Researcher: A cysteine lies on a strand of this bacterial thioesterase, under the helices of a 74-residue minibinder.

The thioesterase target is: MDALGHVNNATYFTYFEQARVAWLERLAGSGGHLSPDAGSGPVVVTASCEFRLPITYPATLTVAVLAAPPGRSSIDTCYRLVDAGDQRLYALGAARMVWVDRRSGRSTPLPAGLREALPGAG

The starting binder is: GKIEIEPRFVDYKNLNEEQKKQARKLRNKLAKKYKKWKKSGGSLQALYIIFQEIDKLFKEVFGKPPFEVTIRVQ

The two are predicted to dock like this:
Amino acid sequence: MDALGHVNNATYFTYFEQARVAWLERLAGSGGHLSPDAGSGPVVVTASCEFRLPITYPATLTVAVLAAPPGRSSIDTCYRLVDAGDQRLYALGAARMVWVDRRSGRSTPLPAGLREALPGAG
Amino acid sequence: GKIEIEPRFVDYKNLNEEQKKQARKLRNKLAKKYKKWKKSGGSLQALYIIFQEIDKLFKEVFGKPPFEVTIRVQ
């Protein structure tokens, strides 16, 4: 919270991240691909936010997540952050994540189960 | 502040076969809109319009968005 009672701009990325994690857990629920013990997993390589309005505490927010058709090892996601009550637009966001082999650090193909759950995968 | 998160989504596993066909068609429509959006420069304003359109379609068919979370900030 800044001196004017507003959410810090950096915190908007935390809201996007929380939505992204929940979304991935939903997609990967039977696959275990998000486990720390998995041999590969996602790494966020870019993230951006277009700040439209300040958020004042307290707030109830809605974050929508949309995914692009995946690349071989990548998923582009976009975020809409609005007020849950009056739907005013606080921010739009984007992030790219890449699936990497945890041992080597090299990119790997998305797990097949995850790919099948994404739009345009067929 | 403390953050509490509550996801809302269409649970594909609980859909009957007709609903699964509808969900697949809507997801494919999203994929086409997204590809066109990327080719046209990928503006976030244009993306907001795509969010509104897809959200409306899912709510009309399923009463729920494709995926969203509610976050309470105190």

Modeller: Every structure and every effect on binding discussed here is computed, not measured.

Researcher: Binder L44, in helix 2, rests against target E50 and L92. With L44V, would the complex be more or less stable?

Modeller: Less stable, in the prediction, so the starting binder remains the working design. Valine only grazes target S48, E50 and G93. Binder Q45 gains a hydrogen bond to target E50, while binder D11 loses its salt bridge to target R26. Valine branches close to the backbone, which may suit this helix poorly.

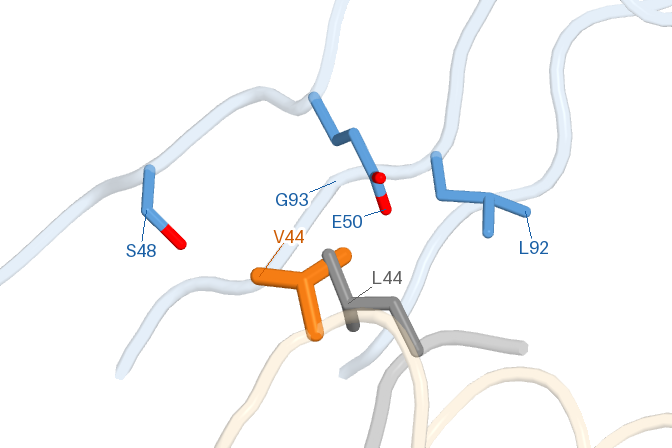
L44V beside target S48, E50, L92 and G93, with the old side chain gray, the new one orange and target residues blue. Here and below, any dashes link polar atoms that lie close in one sampled model; a bond that most other predictions lack is treated as absent in the text.

Researcher: Binder Q52, also in helix 2, just brushes target R80. Could Q52N give a tighter hold?

Modeller: Yes, a tighter predicted hold, and Q52N enters the working design. Asparagine hydrogen-bonds to target R80, so the shorter side chain probably places its amide better.

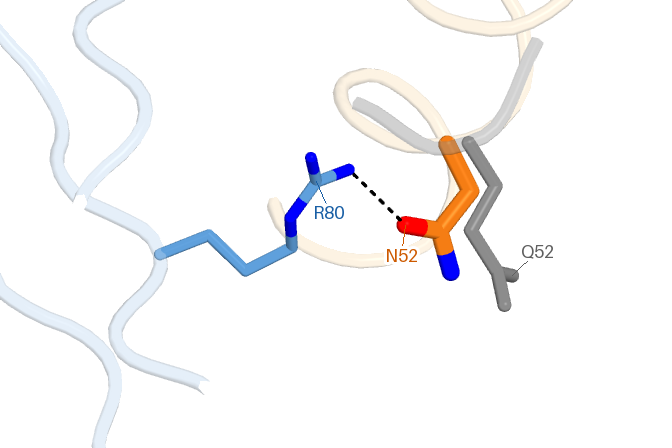
Q52N beside target R80.

Researcher: Binder Q45, in the same helix, hydrogen-bonds to target R52. Is binding increased, decreased or unchanged with Q45E?

Modeller: Increased, as modelled, and the substitution is kept. Glutamate makes no stable target contact in this mutant, so contacts don't explain the gain. Attraction to the positive target R52 is one possibility.

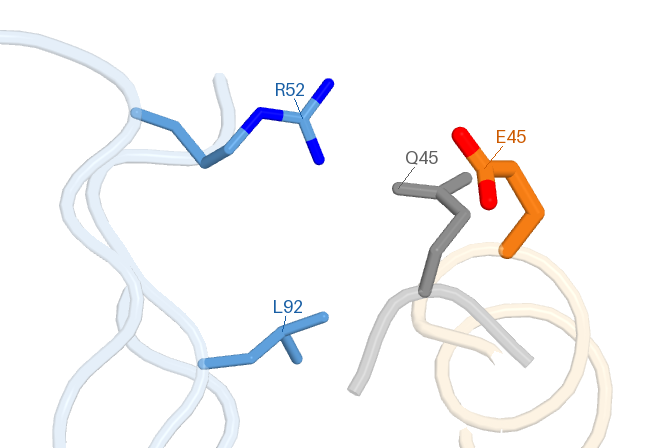
Q45E with target R52 and L92.

Researcher: Binder I71, in strand 2, leans on target Y15 and pairs its backbone with target L61. Would I71L hurt how the binder sticks?

Modeller: No, no real effect is predicted, and isoleucine stays. Leucine keeps both contacts and adds target V63. Binder I3 and V73 pick up target Y15 and L61 respectively, while binder R72 leaves target T60.

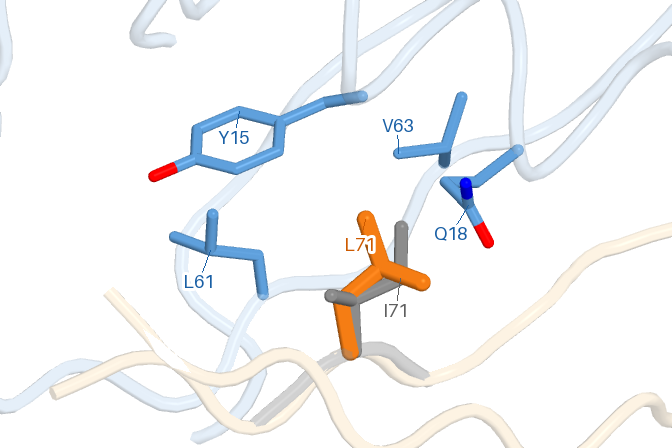
I71L among target Y15, Q18, L61 and V63.

Researcher: Binder D11 sits in a loop, with no lasting target contact in the working design. Is D11Y a gain, a loss or a wash?

Modeller: A large predicted loss, so aspartate stays. Tyrosine only skims target R26, which binder P7 now lies against. These contacts hardly explain so large a drop, though losing a negative charge near that arginine may contribute.

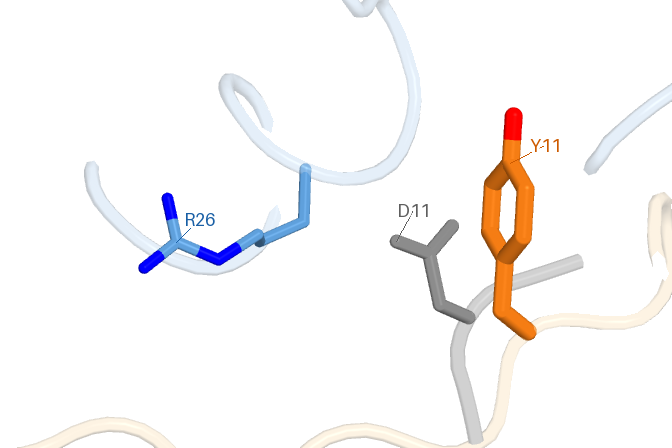
D11Y beside target R26.

Researcher: Binder F51, in helix 2, nestles among target A64, V65, L66, C78, Y79 and R80. True or false: F51W changes binding very little.

Modeller: False; predicted binding deteriorates, and the mutant is dropped. Tryptophan touches the same residues, so the contacts offer no explanation. The bigger ring may fit less comfortably in a space that phenylalanine already fills.

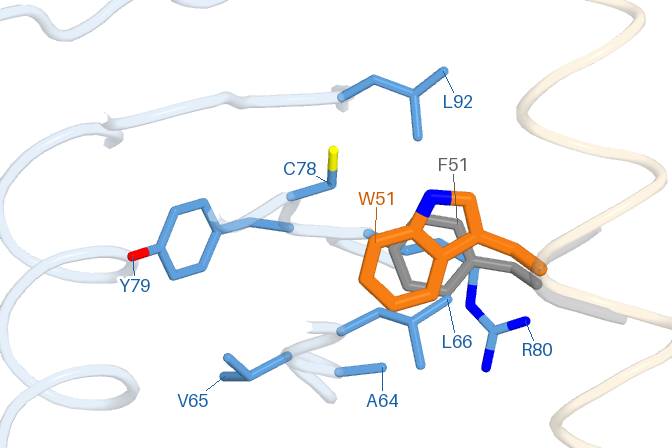
F51W among target A64, V65, L66, C78, Y79 and R80.

Researcher: Binder T70, in strand 2, lightly touches target T60, L61 and T62. Would T70V make the complex more or less stable?

Modeller: About equally stable, by the prediction, and threonine stays. Valine makes the same glancing contacts, while binder P66 slips off target L66. The threonine hydroxyl seems to contribute little.

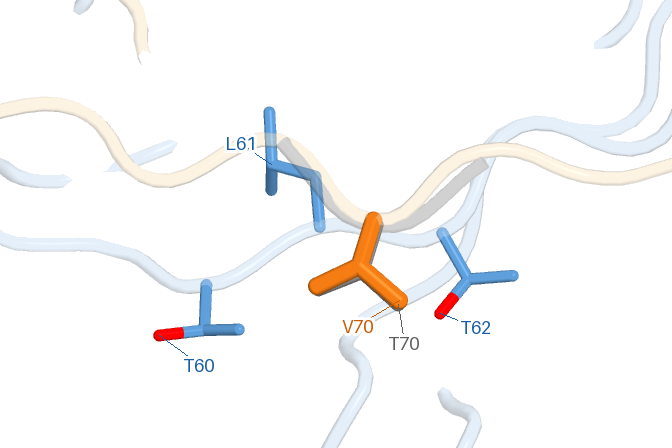
T70V alongside target T60, L61 and T62.

Researcher: Binder F67, in strand 2, sits against target A22, W23, R26 and V65, and pairs its backbone with that valine. Could F67W tighten the hold?

Modeller: No, the modelled hold is far looser, so phenylalanine stays. Tryptophan keeps target W23, V65 and the backbone bond, but loses A22 and R26. Binder F9 picks up target A22 and W23, binder E68 trades target A64 for a salt bridge to R80, and binder P66 leaves target L66. The bulkier ring probably cannot sit the same way and disturbs its neighbours.

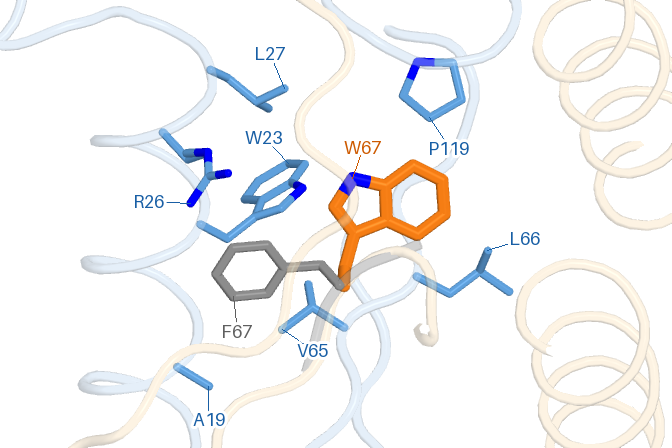
F67W among target A19, W23, R26, V65 and L66.

Researcher: Binder F9, in strand 1, lies against target R26. How would you classify the effect of F9E on binding?

Modeller: Decreased, in the prediction, so it is not kept. Glutamate still lies against target R26 and adds a salt bridge to it, while binder P66 loses target L66. A charge pair that competes with water may be worth less than an aromatic ring covering the arginine.

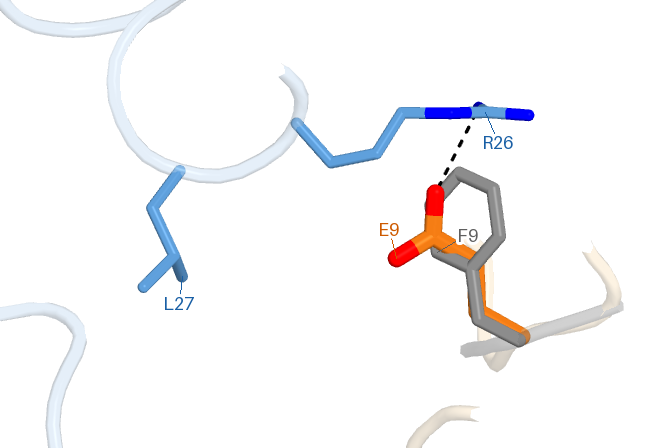
F9E with target R26 and L27.

Researcher: Back to binder L44, against target E50 and L92. Would L44P hurt how the binder sticks?

Modeller: No, it is predicted to help, and it joins Q52N and Q45E in the working design. Proline keeps target E50, and binder W37 gains contact with target C78. Both proline and valine give up target L92, so that contact cannot explain their difference. This position is at the start of helix 2, where proline's rigid ring may steady the backbone in a way valine does not.

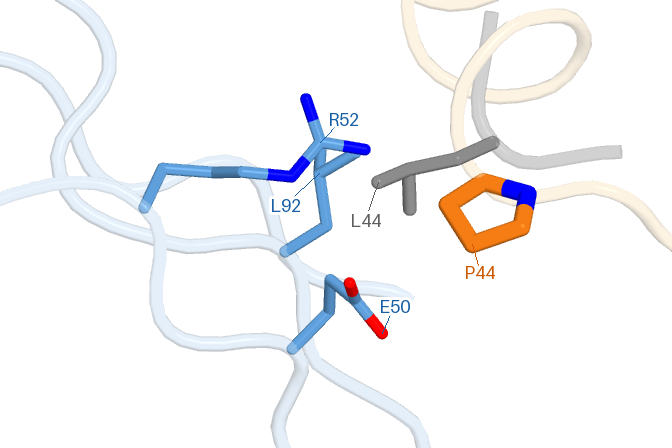
L44P with target E50, R52 and L92.

Researcher: Binder I3, in strand 1, touches target Q18. Quick check on I3M: gain, loss or wash?

Modeller: A predicted wash, so isoleucine stays. Methionine reaches target Y15 as well as Q18. Binder R27 gains contact with target P119 but loses its hydrogen bond to the backbone of target L118. The extra reach appears to buy little.

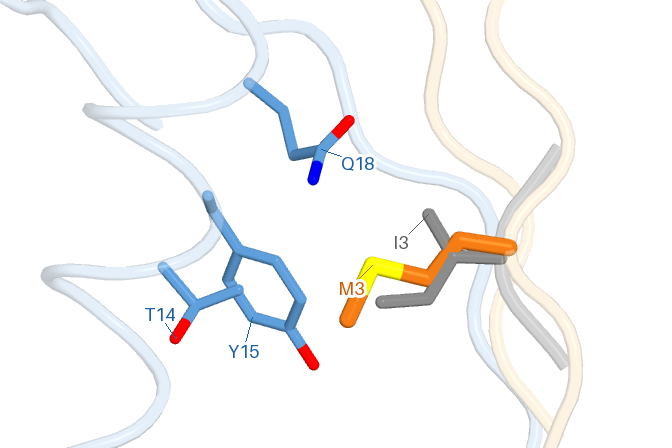
I3M near target T14, Y15 and Q18.

Researcher: Binder V73, in strand 2, meets target Y15, Y57 and A59, with a backbone bond to that alanine. True or false: V73I changes binding very little.

Modeller: True, as computed, and valine stays. Isoleucine preserves all those contacts, suggesting room for an extra carbon but no use for it. Binder R27 gains target P119, and binder P66 loses target L66.

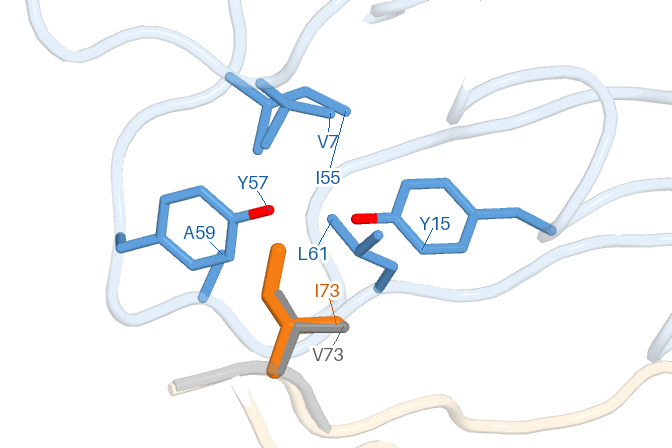
V73I among target Y15, Y57, A59 and L61.

Researcher: Binder I71 still rests on target Y15 and pairs with target L61. With proline now at binder position 44, would I71L make the complex more or less stable?

Modeller: About equally stable in this prediction too, so it is not adopted. Leucine again adds target V63 while binder R72 loses target T60, and here binder R27 gains target P119.

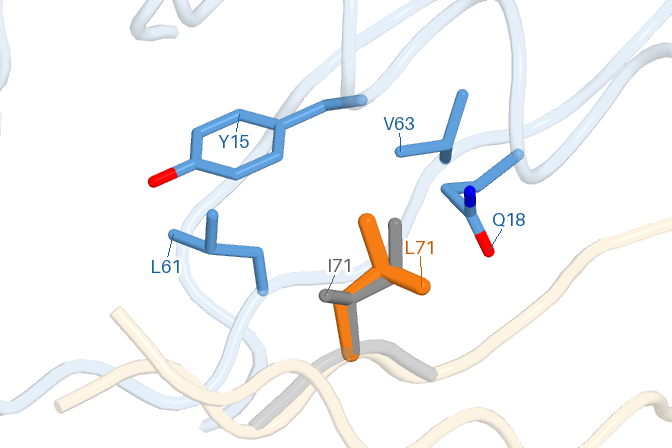
I71L with target Y15, Q18, L61 and V63.

Researcher: Binder T70 still grazes target T60, L61 and T62. Could T70I give a tighter hold?

Modeller: No, the predicted hold stays similar, and threonine remains. Isoleucine only brushes the same residues, as valine does, so a greasier side chain seems to find little to bury against. Binder R27 and K35 gain target P119 and P69 respectively, and binder P66 loses target L66.

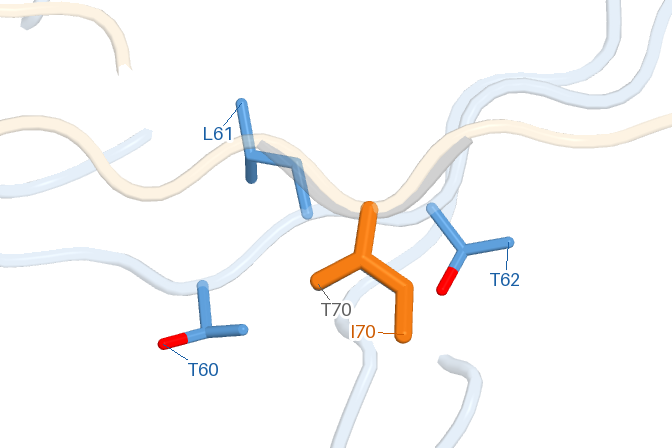
T70I alongside target T60, L61 and T62.

Researcher: Consider I71M, replacing the binder isoleucine that contacts target Y15 and L61. Is binding increased, decreased or unchanged?

Modeller: Unchanged, as modelled, and so is the working design. Methionine keeps those contacts and extends to target Q18, A19 and V63, but binder V69 loses that same V63. Binder T70 gains a hydrogen bond to target T62, and binder K35 meets target P69. Isoleucine, leucine and methionine all provide the backbone pairing and cover target Y15, which may be enough.

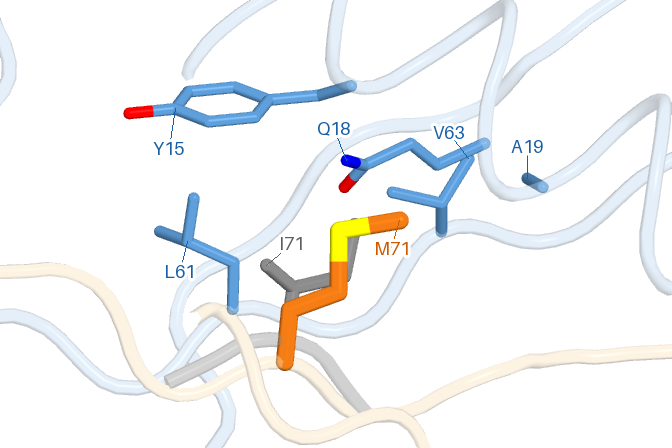
I71M among target Y15, Q18, A19, L61 and V63.

Researcher: Return to binder F67, with its ring against target A22, W23, R26 and V65. Would F67S hurt how the binder sticks?

Modeller: Yes, it's predicted to hurt, and the mutant is set aside. Serine keeps its contact and pairing with target V65 and adds a hydrogen bond to that backbone, but abandons target A22, W23 and R26. Among other shifts, binder F9 picks up target W23, while binder P66 and E68 lose target L66 and A64 respectively. Tryptophan also loses target A22 and R26, which suggests that phenylalanine's particular fit matters.

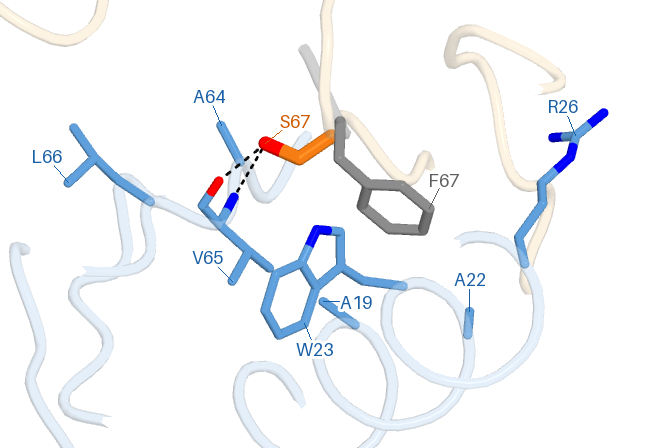
F67S among target A22, W23, R26 and V65.

Researcher: Binder Y48, in helix 2, lies across target R80, L89 and L92. Is Y48N a gain, a loss or a wash?

Modeller: A wash, by the prediction, and tyrosine stays. Asparagine replaces that packing with a hydrogen bond to target R80. Binder D55 loses its salt bridge to the same arginine, binder F51 loses target V65, and binder R27 gains target P119. The new bond may offset the losses.

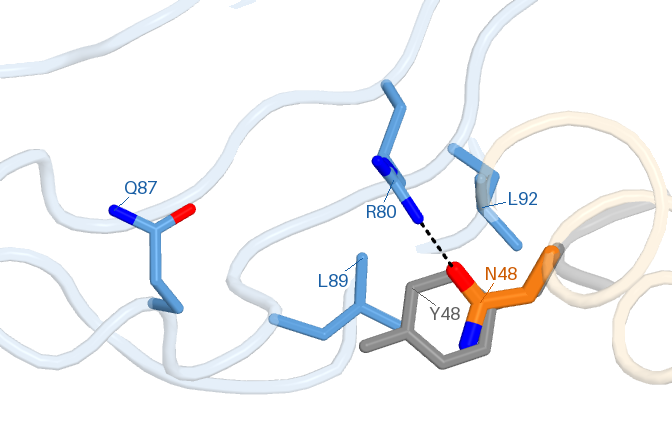
Y48N with target R80, Q87, L89 and L92.

Researcher: Binder N28, in helix 1, scarcely reaches target G120. True or false: N28G changes binding very little.

Modeller: True, in the prediction, and it is not carried forward. Glycine has no persistent target contact, while binder R27 and K35 gain target P119 and P69 respectively. The asparagine probably adds little to the interface.

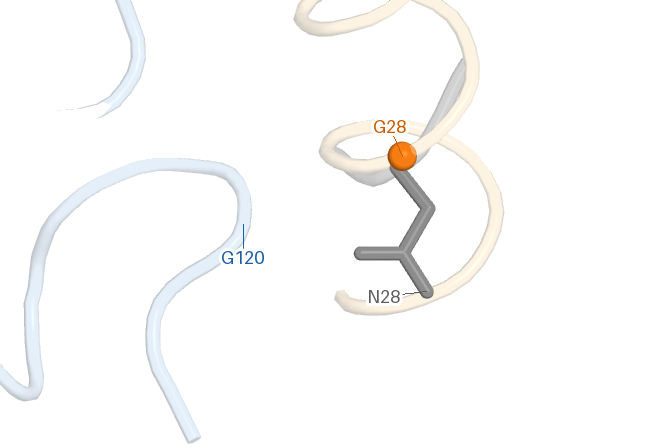
N28G beside target G120.

Researcher: Which design is best overall?

Modeller: The one carrying L44P, Q45E and Q52N, which is predicted to bind far better than the starting binder.

Its sequence is: GKIEIEPRFVDYKNLNEEQKKQARKLRNKLAKKYKKWKKSGGSPEALYIIFNEIDKLFKEVFGKPPFEVTIRVQ

Its interface is modelled with confidence, and all three substitutions lie in helix 2. Binder P44 rests on target E50, and binder N52 hydrogen-bonds to target R80. Binder E45 forms a salt bridge with target R52 here, though it lacks one when first introduced.

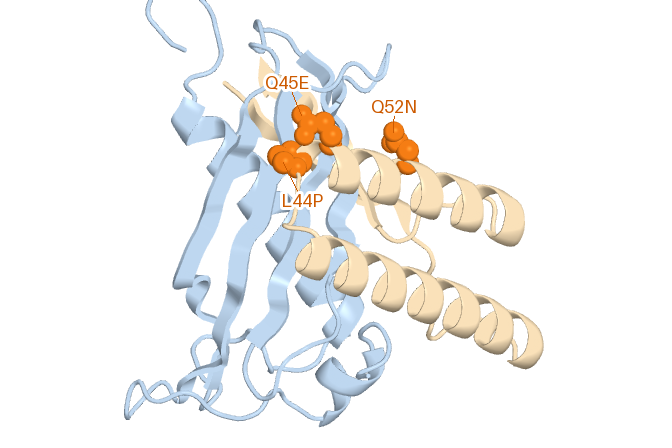
The final complex, with the target pale blue, the binder pale orange and the side chains that differ from the start as orange spheres.

Researcher: So what does this target want from a binder?

Modeller: The predictions favor a strand that pairs binder positions 67, 69, 71 and 73 with the backbone of target V65, V63, L61 and A59, and carries hydrophobic side chains there. They favor phenylalanine at binder 67, against target A22, W23 and R26, and at binder 51, over the patch around target C78. Along binder helix 2, they prefer proline at 44, glutamate at 45 near target R52, and a short amide at 52 for target R80. Binder positions 3, 28, 48, 70, 71 and 73 tolerate the substitutions tried, without benefit.

They argue against tryptophan at binder 51 or 67, serine at 67 and valine at 44. Near target R26, they favor keeping the ring of binder F9 and the acid of binder D11, and avoiding glutamate at the former or tyrosine at the latter.